# Nanobody variants against SAMP2

The target is the ubiquitin-like modifier protein SAMP2 from Haloarculaceae.

Target sequence: MDVTCEVLGGGTHELELDADATYGDVLEAVGLSTQEASVLVGDSPVPEDRRIEVDSVQVLRLIKGGATPGGT

Starting nanobody, numbered sequentially rather than by an antibody scheme: QVQLQESGGGLVQAGGSLRLSCTTSGFTFEDYGLSWFRQAPGEEREFVGRIGRYGNVKRYADSVKGRFTISRDNAKNTFYLQMNSLKTEDTAVYYCAAEELGDEDPYWGQGTQVTVSS

Predicted complex (target, then binder):
């Protein structure tokens, strides 16, 4: 399934997910950990282990770090 | 120590297909996601795609979406890039990179040349 991910302050990405993917998997696609970022749906944080049931999410970085090959 | 080795590059006609491999050692494979990058002469290095640790999430650059597929085989400690419908614009050195989640510096392979002729 396709999900649009907006990294706040960092751009928008189109993700390809399996049907049972979780919100934590979104962070992996953009190279972030749950220690560095939270996933938001409708401005509210969602549990990282919950199955994704929306087609658009936001990612809020909690602590700014260095560059990664998988990041933007 | 940590090593990544790309292979499978070569010369291919436009419209053709090629499969690149990235074989890894020196780290716990299941803890790492993989990104593919490419660099053409005189160009900046370009993101191609990324696959998560479990293989259930993928991200592709717009220029390759629908033509390239990233996969991983945890039993072989190997990442793959399947390239279909190749164009001359895909000519570049392709690099794999592995990183633990977070802000650590990535481990890079040495690159493999892909040349697409018309």

All structures and binding outcomes here come from prediction, and none has been measured.

## CDR2 along the target's strand and helix

Step 1 swaps asparagine 56 to serine in CDR2, and the binder bearing it is predicted to engage the target less tightly than the starting design does. Binder Asn56 lies against target Asp18, shares a backbone hydrogen bond with it, and also hydrogen bonds to Asp25 on the target's helix. The serine variant has no reliable placement on the target, so its contacts cannot be read, but the shorter side chain may struggle to reach Asp25. The starting design remains the parent sequence, meaning the best design so far, on which the next swap is made.

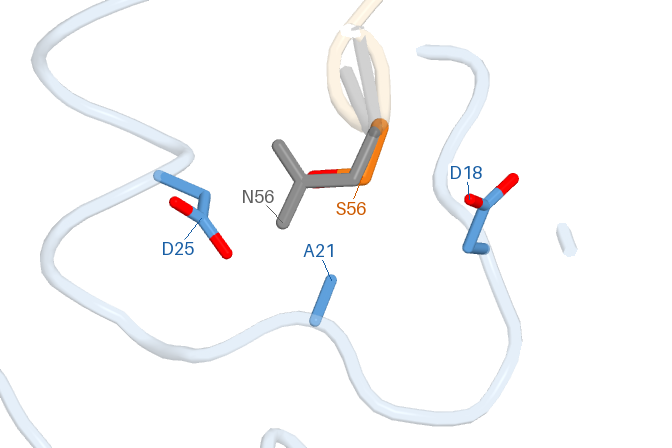
Asparagine 56 to serine, with the variant laid onto the parent's pose, showing the old side chain in gray, the new one in orange and target Asp18, Ala21 and Asp25 in blue. Here and below, any dashes link polar atoms that lie close in one sampled model; the text follows the consensus of the predictions, so the two can differ.

Step 2 changes arginine 59 to lysine on the binder, and predicted affinity decreases relative to the parent sequence. Arg59 rests on His13 and Leu15 of the target's strand and hydrogen bonds to the backbone of target Ala29. With lysine, the model finds no dependable bound arrangement. Since the positive charge survives, the loss suggests that arginine's flat guanidinium group matters, with its ability to lie against a surface while donating hydrogen bonds.

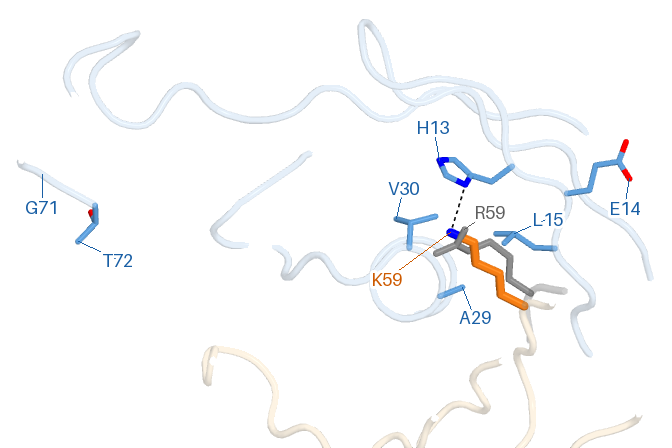
Arginine 59 to lysine, shown with target residues including His13, Leu15, Ala29 and Val30.

After step 3, valine 57 to alanine, the binder is predicted to bind far tighter. Val57 sits against target Leu17, Asp25 and Ala29, whereas Ala57 gives up Leu17 and keeps the helix contacts. Elsewhere, binder Arg50 comes to rest on target Gly31, and binder Leu101 loses touch with target Glu28. One reading is that branched valine crowds this spot and a lone methyl group lets CDR2 settle more comfortably against the helix. Ala57 is carried forward.

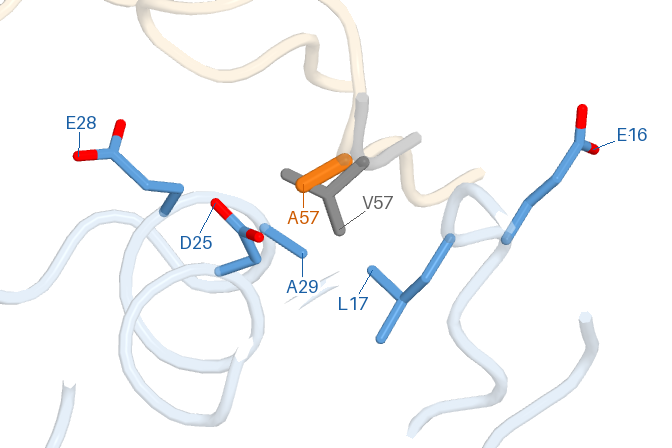
Valine 57 to alanine, with target Glu16, Leu17, Asp25, Glu28 and Ala29.

In step 4, the modeled complex suggests that arginine 59 to tyrosine loosens binding versus the new parent sequence. In this parent, Arg59 lies against target His13, Leu15 and Val30 and hydrogen bonds to His13 and the Ala29 backbone. Tyrosine preserves the interactions with His13 and Leu15 but loses those with Ala29 and Val30. The ring appears to serve the strand without tying it to the end of the helix, and the swap is dropped.

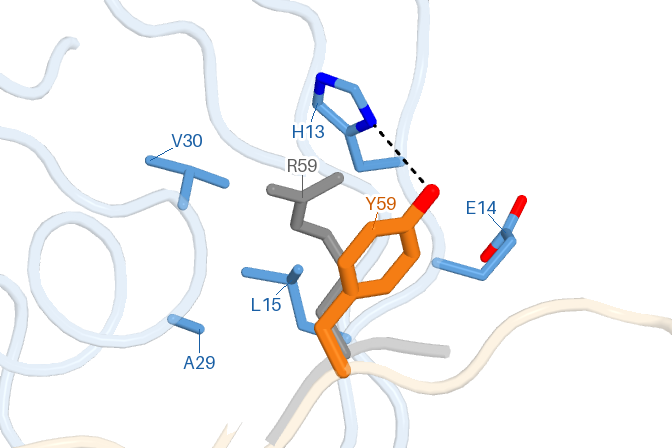
Arginine 59 to tyrosine, with target His13, Glu14, Leu15, Ala29 and Val30.

Following step 5, arginine 59 to histidine, the complex is predicted to be less stable. His59 touches target His13, Leu15 and Ala29, but the hydrogen bonds and the Val30 contact are gone. Histidine probably lacks the length to offer a donor to the Ala29 backbone. Arg59 stays.

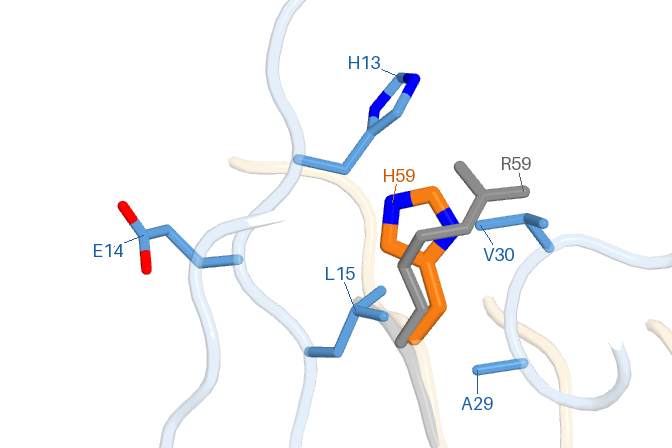
Arginine 59 to histidine, with target His13, Glu14, Leu15, Ala29 and Val30.

Step 6 swaps asparagine 56 to isoleucine, giving a binder expected to engage the target far less tightly than the parent sequence does. Ile56 keeps the backbone pairing with target Asp18 and presses against Asp18, Ala21 and Asp25, but its side chain cannot hydrogen bond to Asp25. Covering a carboxylate with hydrocarbon while removing its polar partner is a plausible cause of the large penalty. Asn56 is retained.

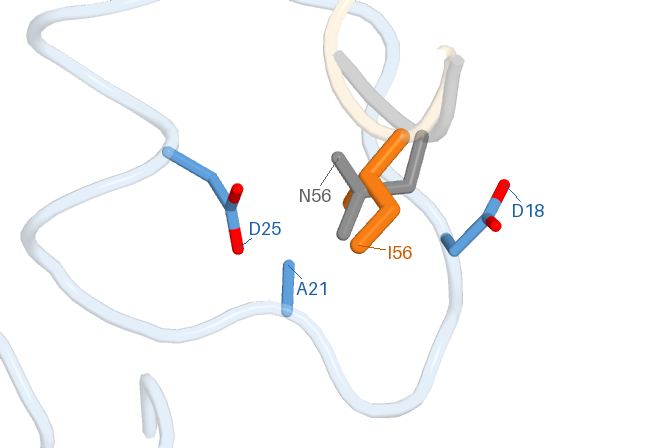
Asparagine 56 to isoleucine, with target Asp18, Ala21 and Asp25.

## CDR3 and the target's tail

Step 7 changes glutamate 99 to aspartate in CDR3, and computed affinity increases relative to the parent sequence. Glu99 only grazes target Gly31, while Asp99 lies against Pro69 in the target's C-terminal tail. The charge is unchanged, so the shorter side chain may simply fit better, although a contact with such a glycine-rich, probably mobile tail deserves caution. Asp99 joins Ala57 in the parent sequence.

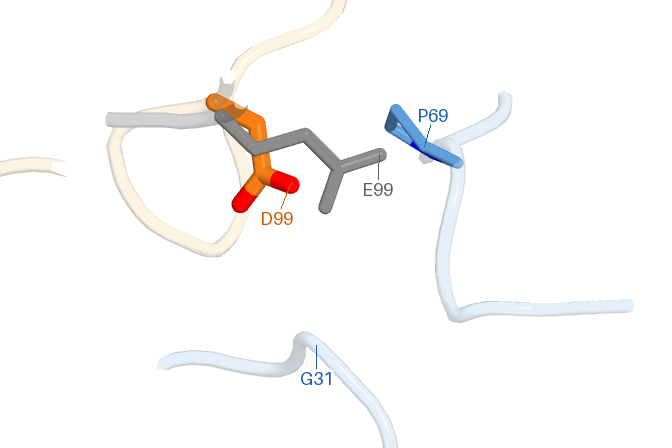
Glutamate 99 to aspartate, with target Gly31 and Pro69.

After step 8, aspartate 99 to serine, the binder is expected to bind more loosely. Ser99 loses target Pro69 and finds no lasting replacement, though binder Arg59 picks up target Val30, a contact absent from the current parent. With both glutamate and serine trailing aspartate, the position seems to favor a side chain that is short as well as acidic. Asp99 stays.

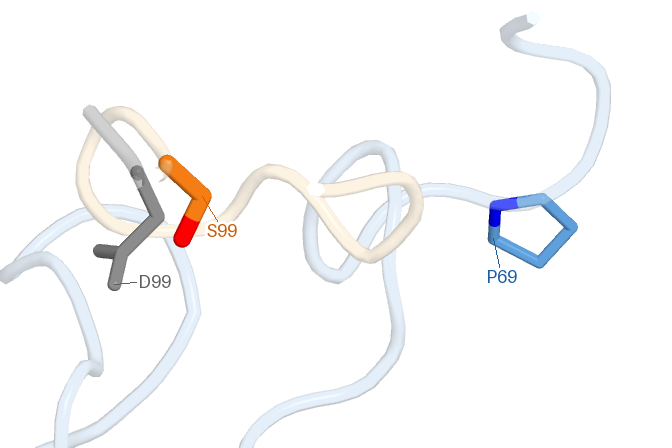
Aspartate 99 to serine, with target Pro69.

For step 9, glutamate 104 to aspartate, the modeled complex suggests essentially no change in binding versus the parent sequence. Binder Glu104 only brushes target Ala67, and Asp104 has no consistent partner, so there seems little to lose by shortening it. Binder Arg59 again gains target Val30, with no evident benefit. The parent keeps Glu104.

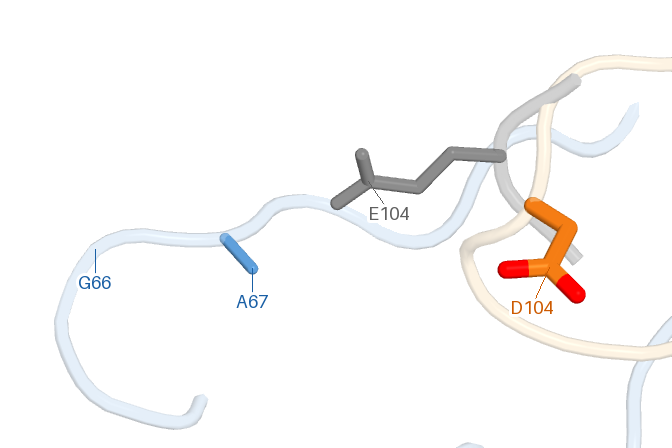
Glutamate 104 to aspartate, with target Gly66 and Ala67.

## CDR2 beside target His13

Following step 10, which repeats arginine 59 to histidine with Asp99 now present, the computed complex is again less stable than the parent's. This time His59 hydrogen bonds to target His13 as well as touching His13, Leu15 and Ala29. It still lacks arginine's bond to the Ala29 backbone. That bond is missing from the tyrosine variant and both histidine variants, which makes it a likely reason for the preference. Arg59 is kept.

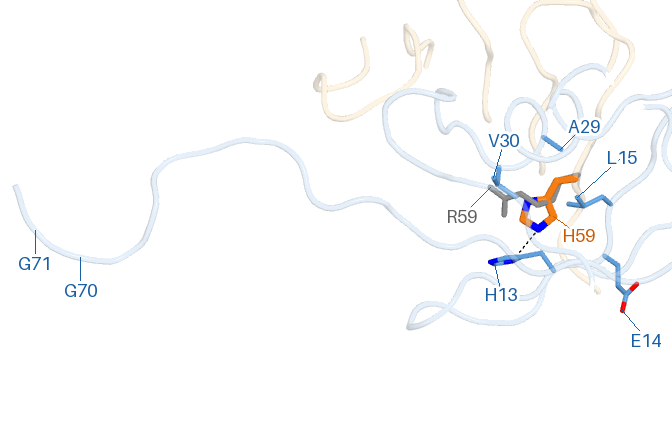
Arginine 59 to histidine, shown with target residues including His13, Leu15, Ala29 and Val30.

## CDR1 and CDR3 outside the contact surface

Step 11 swaps leucine 34 to asparagine in CDR1, and the resulting binder is predicted to engage the target more tightly than the parent sequence does. Neither residue makes lasting contact with the target. Binder Arg59 gains target Val30, but it also does so in steps 8 and 9 without any improvement, so the contacts do not explain this result. An indirect effect on how the binder's loops sit is possible. Asn34 is carried forward with Ala57 and Asp99.

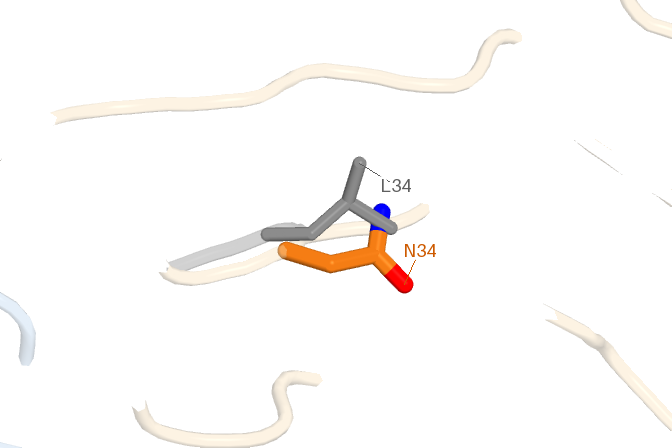
Leucine 34 to asparagine, with no target residue near enough to be drawn.

Step 12 tries glutamate 104 to aspartate on this updated binder, and predicted affinity roughly matches that of the parent sequence. Here neither side chain holds a contact with the target. As in step 9, the length of this acidic residue appears unimportant, and Glu104 remains.

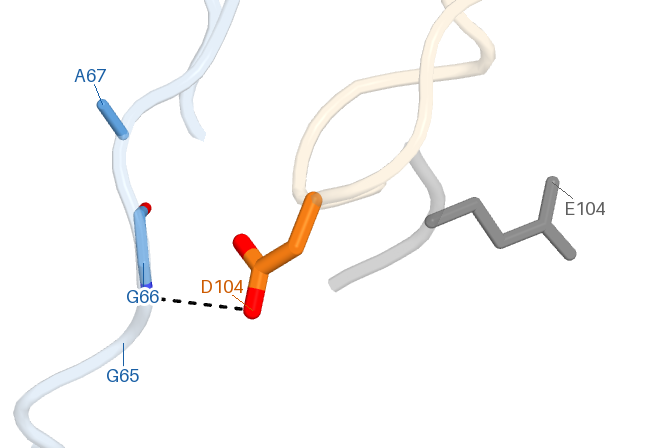
Glutamate 104 to aspartate, with the parent laid onto the variant's pose beside target Gly65, Gly66 and Ala67.

## The target's helix and the loop after it

After step 13, alanine 57 to proline, the binder is predicted to bind far more loosely. Ala57 fits against target Asp25 and Ala29, while the proline variant cannot be placed with any certainty. Proline restricts the backbone and removes an amide hydrogen. That could distort the stretch where its neighbors, Asn56 and Lys58, form backbone hydrogen bonds with target Asp18 and Glu16. Ala57 stays.

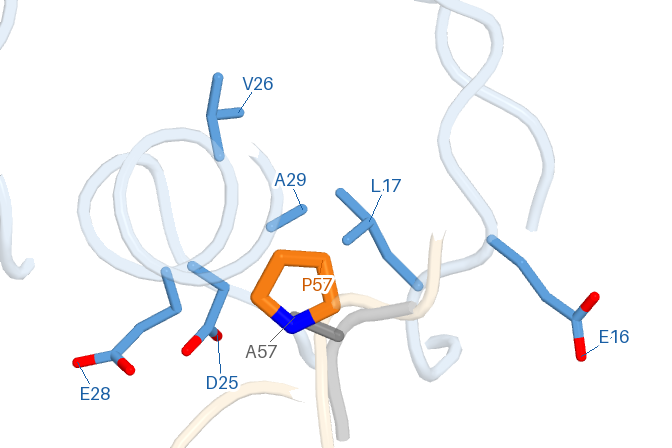
Alanine 57 to proline, with the variant laid onto the parent's pose near target residues including Leu17, Asp25 and Ala29.

In step 14, the modeled complex suggests that leucine 101 to tyrosine in CDR3 loosens binding versus the parent sequence. Leu101 covers Gly31 and Ser33 in the target loop after the helix. Tyr101 leaves them for target Glu28, lying against it and hydrogen bonding to its side chain and backbone, and binder Ala57 also comes to touch Glu28. The new bonds apparently do not make up for leaving the loop, perhaps because Glu28 already has partners in binder Arg50 and Arg53. Leu101 is retained.

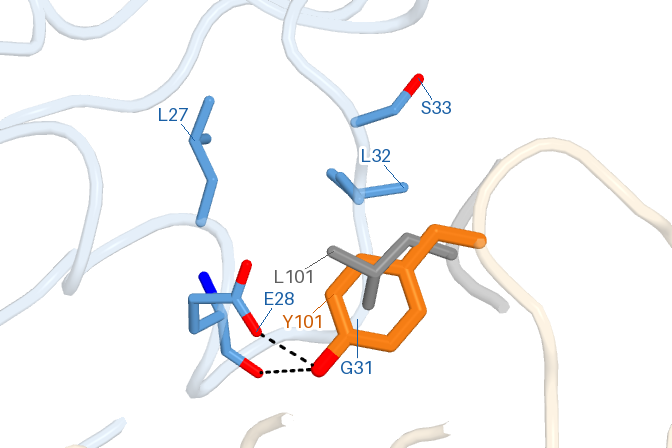
Leucine 101 to tyrosine, with target Leu27, Glu28, Gly31, Leu32 and Ser33.

Following step 15, glycine 52 to asparagine in CDR2, the complex is predicted to be far less stable. Gly52 makes only glancing contact with target Glu28, and the asparagine variant yields no trustworthy bound structure. So faint a contact does not explain the loss. There may be no room for a side chain here, or the loop may need a backbone shape that favors glycine. The swap is dropped.

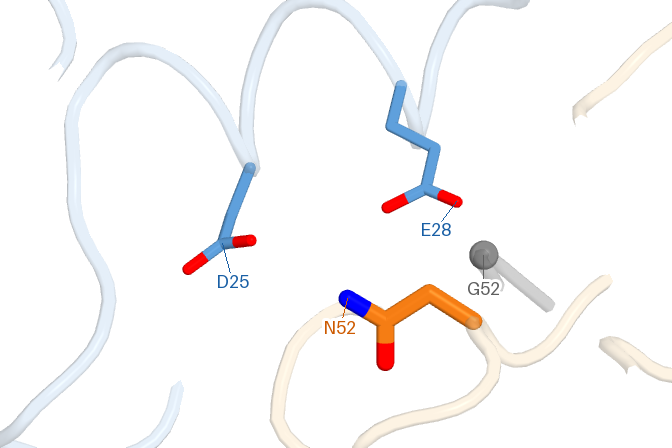
Glycine 52 to asparagine, with target Asp25 and Glu28.

Step 16 swaps glycine 52 to proline, and this binder is expected to engage the target far less tightly than the parent sequence does. Where the parent holds Gly52 just within reach of target Glu28, the variant has no settled position on the target. A large loss with residues as different as asparagine and proline supports the idea that glycine's small size or flexibility is what counts. Gly52 stays.

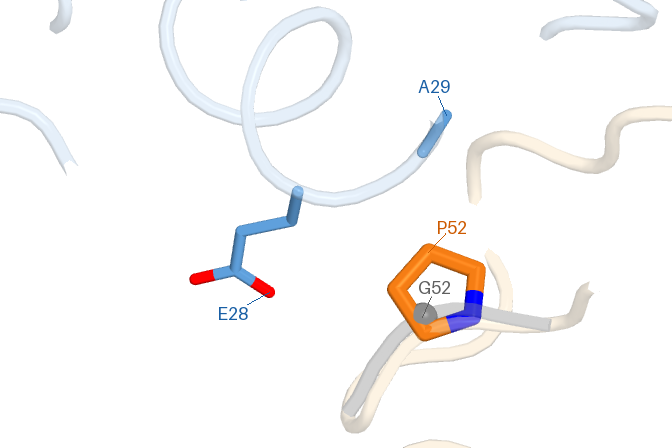
Glycine 52 to proline, with target Glu28 and Ala29.

Step 17 changes arginine 50 to tyrosine on the binder, and predicted affinity falls sharply relative to the parent sequence. Arg50 hydrogen bonds to the backbone of target Glu28 and lies against Ala29 and Gly31. The tyrosine complex is too uncertain to show what replaces these contacts. Backbone carbonyls at the end of a helix suit a long, positively charged donor, a role that a rigid, neutral ring probably fills poorly. Arg50 is kept.

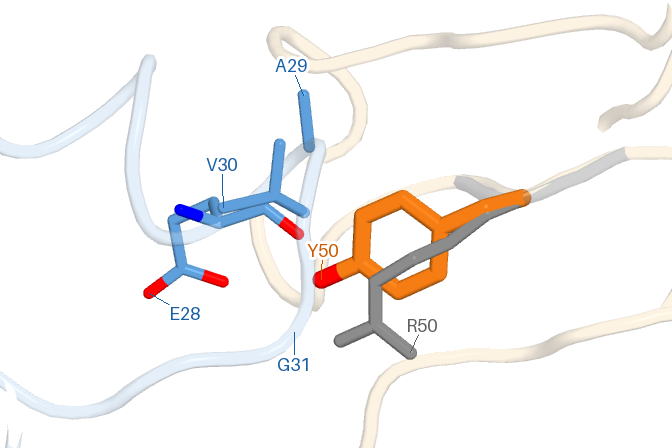
Arginine 50 to tyrosine, with the variant laid onto the parent's pose beside target Glu28, Ala29, Val30 and Gly31.

## The whole interface

The best design overall is the parent sequence from step 11, which combines leucine 34 to asparagine, valine 57 to alanine and glutamate 99 to aspartate. It is predicted to bind far better than the starting design, and its interface is modeled with confidence.

Final sequence: QVQLQESGGGLVQAGGSLRLSCTTSGFTFEDYGNSWFRQAPGEEREFVGRIGRYGNAKRYADSVKGRFTISRDNAKNTFYLQMNSLKTEDTAVYYCAADELGDEDPYWGQGTQVTVSS

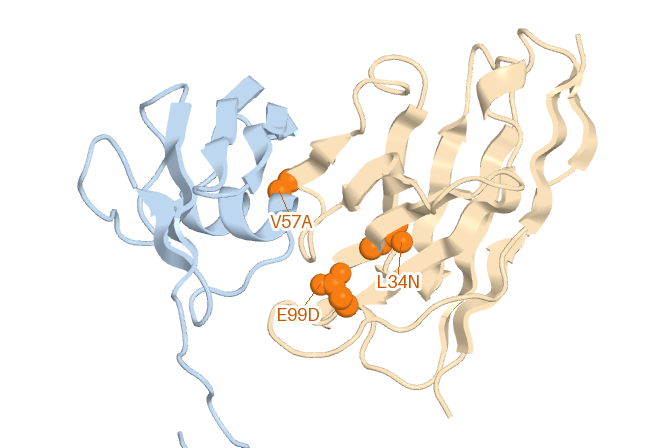
The whole final complex, with the target in pale blue, the binder in pale orange and the changed side chains Asn34, Ala57 and Asp99 as orange spheres.

The predictions favor a binder whose CDR2 carries most of the interface, spanning the target's strand and acidic helix. They favor arginine at binder positions 50 and 59, where it reaches the backbone of target Glu28 and Ala29, and asparagine at 56 as a polar partner for target Asp25. Between these, small residues do best, with glycine at 52 and alanine at 57. In the final model, binder Arg53 also forms a salt bridge with target Glu28, binder Tyr54 rests on the same residue, and binder Lys58 pairs with the backbone of target Glu16, though no step tests these positions.

Outside CDR2, the predictions favor leucine at 101 over target Gly31 and Ser33, a short acidic side chain at 99, and asparagine at 34 despite its distance from the target. Either acidic residue serves at 104. The swaps to avoid most are isoleucine at 56, proline at 52 or 57, asparagine at 52, tyrosine at 50 and a return to valine at 57. Lysine, histidine or tyrosine at 59, serine at 99 and tyrosine at 101 also weaken predicted binding, so neither keeping a charge nor adding hydrogen bonds is enough by itself to suit this surface.